Mutants of a minibinder against a Marinobacter methyltransferase

The target is methylated-DNA--[protein]-cysteine S-methyltransferase from Marinobacter.

Target sequence: MSSSQVAEHITWQSAQCYLGQVLVACSDTGVCALLTGQTLPPLMERLRSRFPRAQLCQAESACPSWLGKVKAHLTDGRSAEPLALDLRGTKFQQQVWQALQSIPSGEVISYAELARRAGCPKAVRAAASACGANPVAVLVPCHRVLRSNGDLGGYNGGVAIKKALLAHEQTLSAR

Starting binder sequence: SLEFLKNLTNSEKLKLLVGFADYSLEYMARMRELRRRLREAGGRSEGLEREMRRKREAYEKVRMIVIRAVQ

The predicted pose of the binder on its target:
Amino acid sequence: MSSSQVAEHITWQSAQCYLGQVLVACSDTGVCALLTGQTLPPLMERLRSRFPRAQLCQAESACPSWLGKVKAHLTDGRSAEPLALDLRGTKFQQQVWQALQSIPSGEVISYAELARRAGCPKAVRAAASACGANPVAVLVPCHRVLRSNGDLGGYNGGVAIKKALLAHEQTLSAR
Amino acid sequence: SLEFLKNLTNSEKLKLLVGFADYSLEYMARMRELRRRLREAGGRSEGLEREMRRKREAYEKVRMIVIRAVQ
């Protein structure tokens, strides 16, 4: 090391699925980013922007185990083993992201209900903003939150992706 | 179940899922309205209950087609 501080290593890999390109990144703790988009270069820019001081290393395997689990989750709605997550954000963001994880596949809630579950029932706009800041799409299921009138609202990655995730989860929920 | 539905590309699956999402949203809105009307009728209405059952059955037929197509 040429500096007095060891740079963090974050390992990433990408794959195609029905959502388009999926980029997954892991720290030593767990999945710290999951991004979706049409092509890889914009996703890599988003990853670099989120971890500006980390060394980003592409996994040697084309399908490391954690990418395989993400792909299985997207396909089957489940994973054989839970993926550990490394969610980096403010205390409020972490409260919202933890509340999101309580929404089962195939179900949806309102932003007002999300704010309530996060312990901050009056912070509805802030809860929605925290959804937009979600670093680990799909696994932290911000796509499962709608406006109170049933409208989709926004989604990081586009409304088509949110629609597809919700529809696919509907195909899995009646087992 | 139609075997040719198993050969969709990722792009075709996305389009199908987006279309099913739009259909599902309309279905959920309609069912929410029918449930509201049922509550206003005192919780029992043969006509409303029959309409809700008919809508649910149609939705499930479409959903089964989509399941075959994306698995």

All structures and changes in binding described here are predictions, not measurements.

The first mutant, A21V, replaces an alanine in the binder's first helix that rests against target Lys163. The mutation is expected to weaken the complex greatly, and the starting design is kept. No reliable bound structure emerges. One possible reason is that valine, which branches right beside the backbone, fits poorly at this point on the helix.

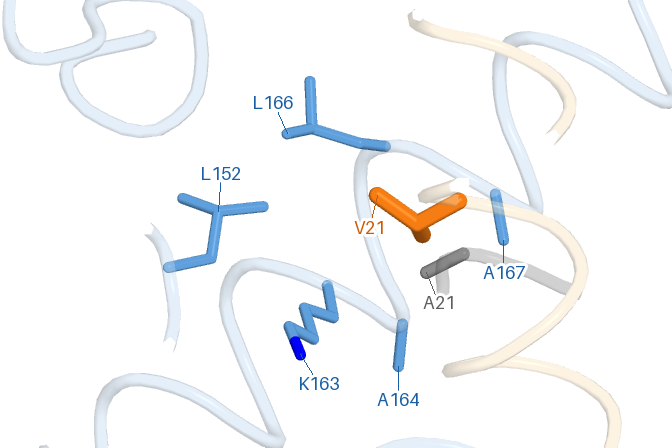
A21V near target Leu152, Lys163 and Ala167, with the old side chain in gray, the new one in orange and target residues in blue. These views use one predicted model apiece and draw its polar contacts as dashes; the discussion ignores those that don't recur across predictions.

The next mutant pairs F20I with A21E. Binder Phe20 lies against target Ala167 and Thr171, and binder Ala21 against target Lys163. In the prediction, this mutant performs far worse than the starting design and is set aside. Its placement on the target is uncertain, and the cause could be the lost aromatic ring, the added charge or both.

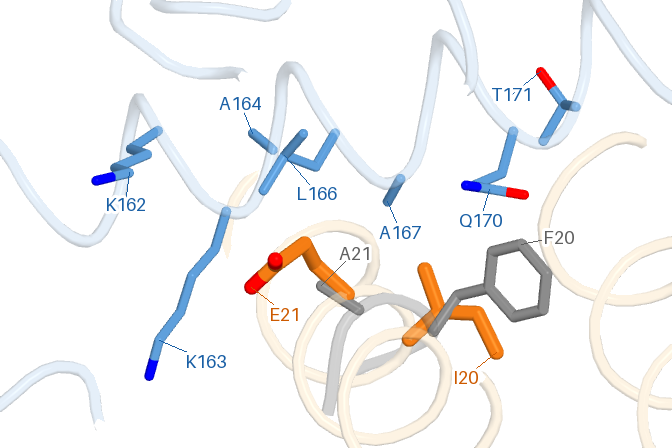
F20I and A21E near target Lys163, Ala167 and Thr171.

A21E is then made alone, changing only the alanine that meets target Lys163. This mutant is modelled to bind far less strongly than the starting design, again without a dependable pose. Glutamate is therefore enough to disrupt the predicted complex despite the nearby lysine, perhaps because partly burying a carboxylate costs more than the opposite charge repays.

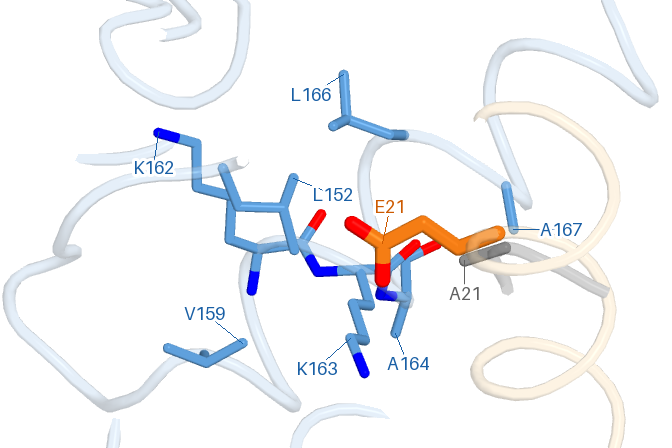
A21E laid onto the earlier design's pose, near target Leu152, Lys163 and Leu166.

Two mutations are made together, L14F and E49K. Binder Leu14, in the first helix, only grazes target Tyr18, Ala160 and Ala164, while binder Glu49, in the second, has no lasting target contact. The predicted outcome is a large improvement in binding, and both mutations are carried forward. Phe14 sits against all three of those target residues as well as Leu19 and Ile161, whereas Lys49 stays out of the interface. The ring plausibly fills a hydrophobic pocket that leucine leaves partly empty, although neither mutation is tested alone.

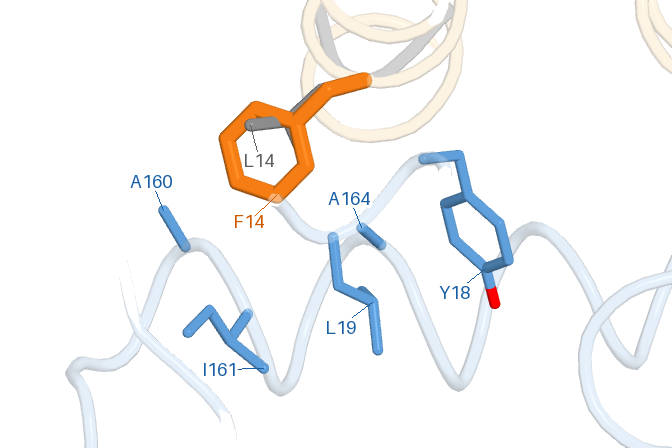
L14F among target Tyr18, Leu19, Ala160, Ile161 and Ala164.

F14V and L17D change that phenylalanine and binder Leu17, which contacts target Tyr18, Ala164, Ala167 and His168. The mutant is predicted to lose much of the affinity of the best design so far, and it cannot be placed on the target with confidence. Valine probably underfills the pocket while aspartate brings charge onto a largely nonpolar surface, but their effects cannot be separated.

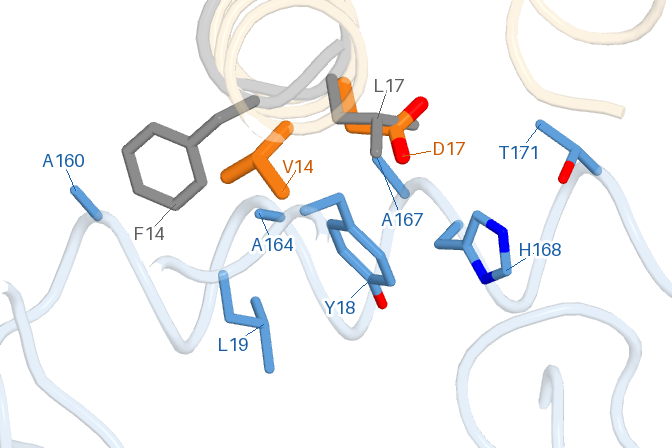
F14V and L17D laid onto the earlier design's pose, near target Tyr18, Ala164 and His168.

N10H and F20G both fall in the binder's first helix, where Asn10 touches target Cys17 and Tyr18, and Phe20 touches target Ala167. The pair is expected to weaken the complex and is not kept. His10 retains the asparagine's partners, but Gly20 makes no stable contact, and binder Arg63 loses its hydrogen bond to the backbone of target Gln170. Lost packing and glycine's low helix propensity may explain the decline, though histidine could also contribute.

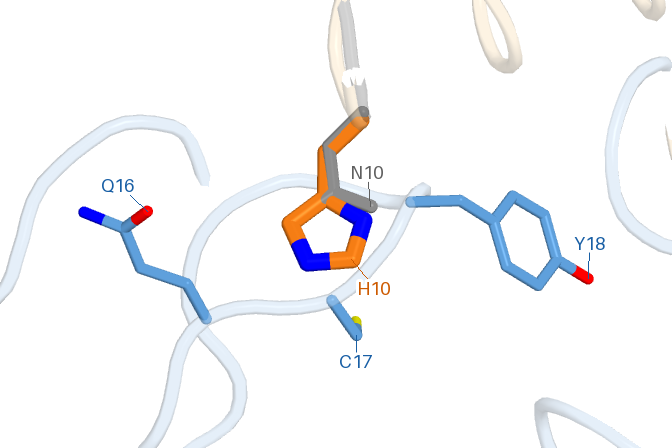
N10H beside target Gln16, Cys17 and Tyr18.

D22Y replaces binder Asp22, a first-helix residue that lies against target Lys163 and forms a salt bridge with it. The mutant is computed to perform far worse than the best design so far. No trustworthy pose is available, but a neutral tyrosine cannot form the salt bridge, which suggests that this charge pair helps position the helix.

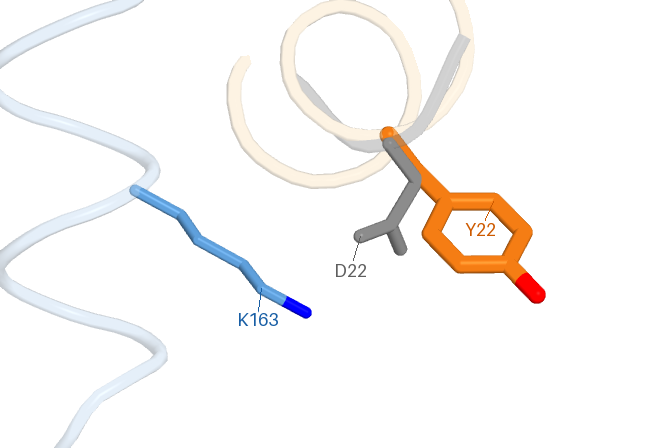
D22Y laid onto the earlier design's pose, beside target Lys163.

A21L returns to the binder alanine next to target Lys163. In the model, this mutant seems to bind about as strongly as the best design so far, so alanine stays. Leu21 reaches target Leu152, Leu166 and Ala167 as well as Lys163, but the hydrogen bond from binder Arg63 to target Gln170 disappears, possibly cancelling the gain. Size alone thus seems not to explain the valine and glutamate results. Shape and charge may matter more, with the caveat that only leucine is tested alongside L14F and E49K.

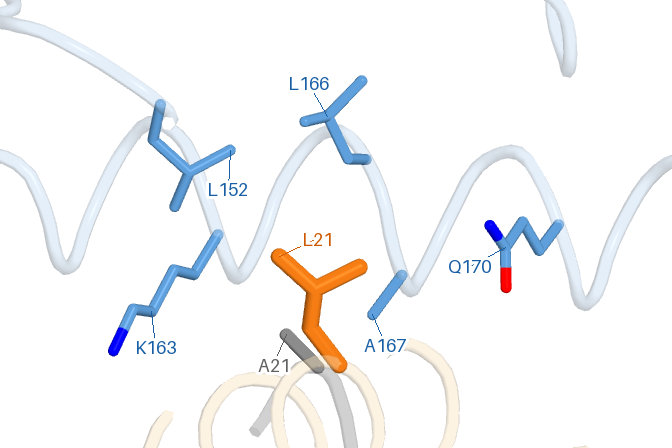
A21L among target Leu152, Lys163, Leu166 and Ala167.

The mutation V70H is made near the end of the binder's second helix, where Val70 contacts target His168 and Thr171. The predicted outcome is a decline in binding, and valine is retained. His70 forms a hydrogen bond with target His168 in place of the valine's packing, and binder Phe20 gains contact with target Gln170. A hydrogen bond that competes with water may be worth less here than nonpolar contact.

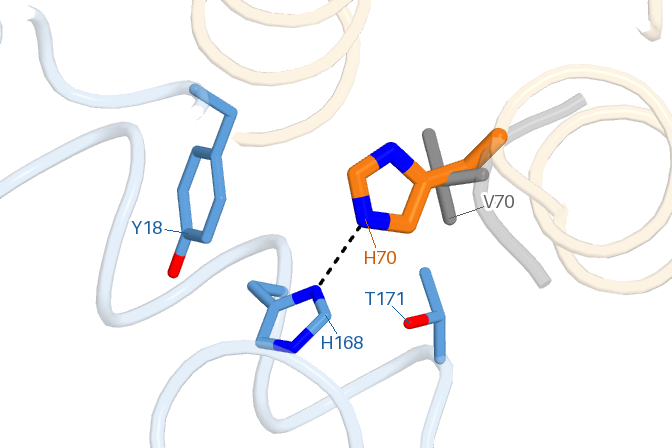
V70H near target Tyr18, His168 and Thr171.

I67A shortens binder Ile67, which leans on target Thr171 from the second helix. The mutant is predicted to gain affinity and becomes the best design so far. Ala67 still touches Thr171, and binder Arg63 now packs against target Gln170, while binder Asp22 loses its packing with target Lys163 but keeps the salt bridge. The smaller, helix-favoring alanine may let the second helix settle more comfortably on the target.

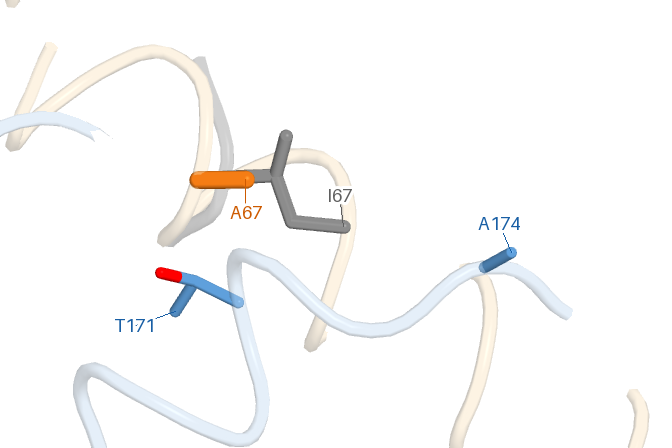
I67A beside target Thr171 and Ala174.

N10E and E60H alter binder Asn10, which meets target Cys17 and Tyr18, and binder Glu60, which brushes target Arg175 from the second helix. Together they are expected to leave the strength of the complex about unchanged, and neither is kept. Glu10 holds the same contacts and adds a hydrogen bond to the backbone of Tyr18. His60 has no consistent partner, and binder Arg63 loses its hydrogen bond to target Gln170, so gains and losses may offset each other.

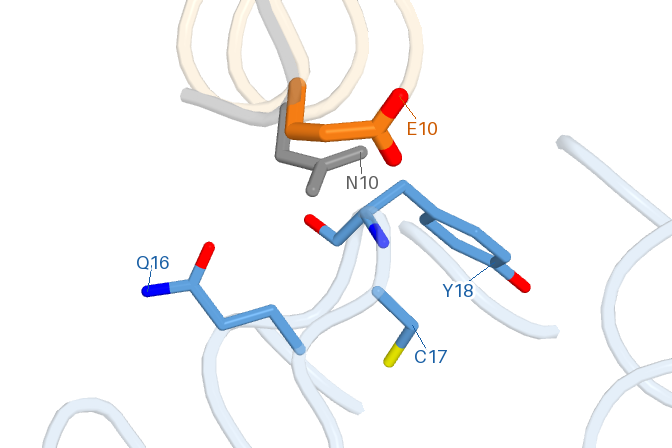
N10E beside target Gln16, Cys17 and Tyr18.

I65A trims binder Ile65, a second-helix residue with no persistent target contact. The mutant is predicted to perform on par with the best design so far and is not adopted. Ala65 also stays clear of the target, which probably explains the lack of effect.

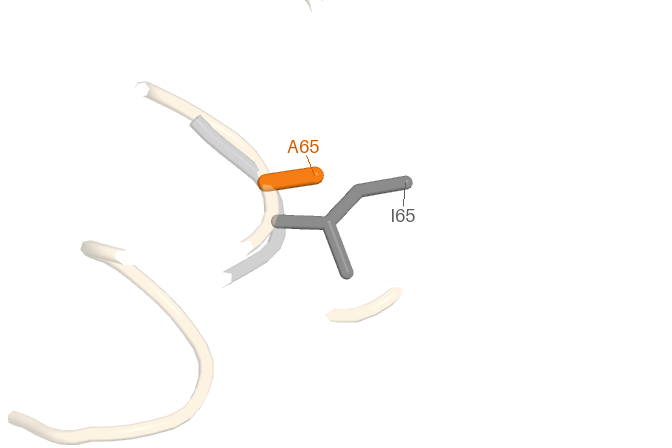
I65A, with no target residue close enough to be drawn.

F14W enlarges the binder ring that sits among target Tyr18, Leu19, Ala160, Ile161 and Ala164. Modelled binding is about as strong as that of the best design so far, and phenylalanine stays. Trp14 keeps these contacts except Tyr18, while binder Val18 loses touch with target Ala160. The pocket appears to accept a larger aromatic group without benefiting from it.

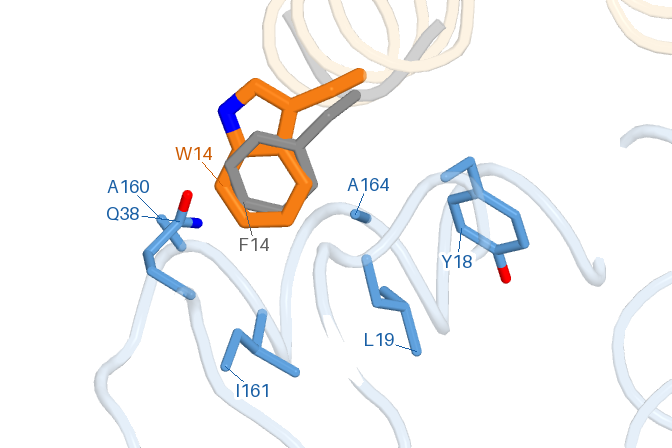
F14W near target Tyr18, Leu19, Ala160, Ile161 and Ala164.

The mutation S24V is made in the binder's first helix, where Ser24 only skims target Gln170. The computed outcome is an improvement in binding, and the mutation is carried forward. Val24 rests against Gln170, and binder Val70 regains contact with target Thr171. Valine's methyl groups probably cover the aliphatic part of the glutamine better than a small hydroxyl group can.

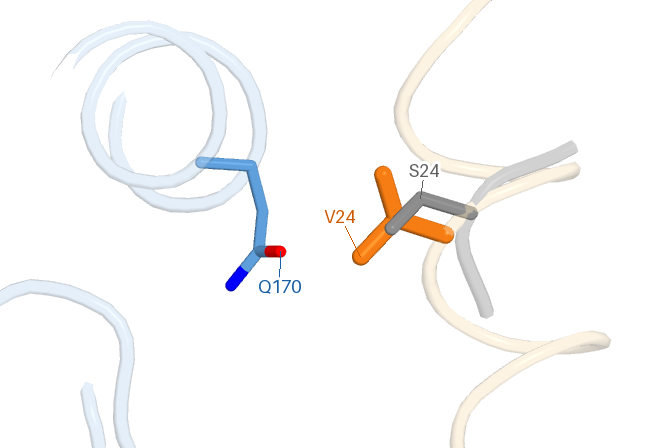
S24V beside target Gln170.

E26P and E60D change a glutamate in each binder helix, neither of which holds a stable target contact in this design. The mutant is predicted to keep about the same affinity and is not adopted. Pro26 and Asp60 likewise remain out of contact. Proline usually disturbs a helix, and the contacts do not explain why it is tolerated here.

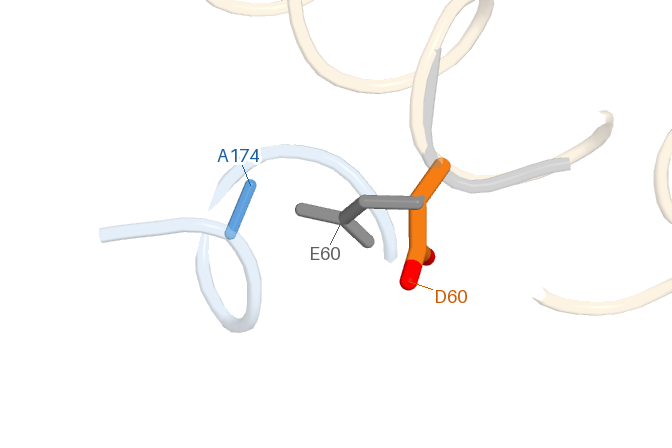
E60D near target Ala174.

The best design overall carries L14F, S24V, E49K and I67A. It is predicted to bind far better than the starting design, and its interface is modelled with confidence.

Final binder sequence: SLEFLKNLTNSEKFKLLVGFADYVLEYMARMRELRRRLREAGGRSEGLKREMRRKREAYEKVRMIVARAVQ

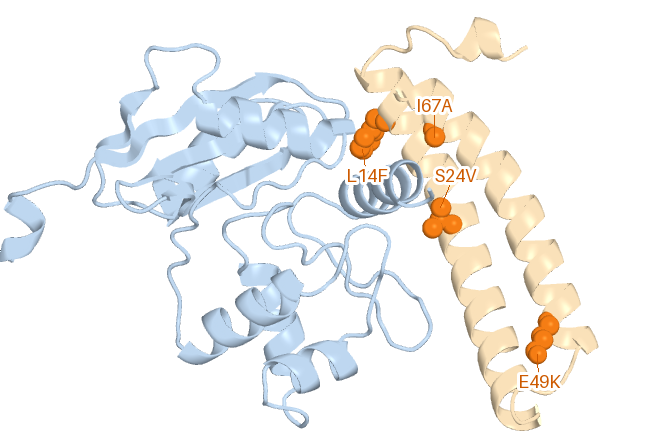
The whole final complex, with the target in pale blue, the binder in pale orange and the side chains that differ from the start as orange spheres.

The predictions favor a binder whose first helix presents a mostly nonpolar face. That face has an aromatic ring at position 14 for the pocket around target Leu19 and Ile161, leucine at 17 and phenylalanine at 20 over target Ala167, and valine at 24 against target Gln170. Binder position 21 accepts alanine or leucine, and aspartate at 22 supplies the salt bridge to target Lys163. On the second helix, the predictions favor alanine at 67 and valine at 70 against target Thr171, with binder Arg63 hydrogen bonding to the target backbone nearby.

They disfavor valine or glutamate at binder position 21, tyrosine at 22 and histidine at 70, as well as the pairs F14V with L17D and N10H with F20G. The mutants that alter binder positions 26, 60 and 65, which have little or no target contact, leave predicted binding about the same.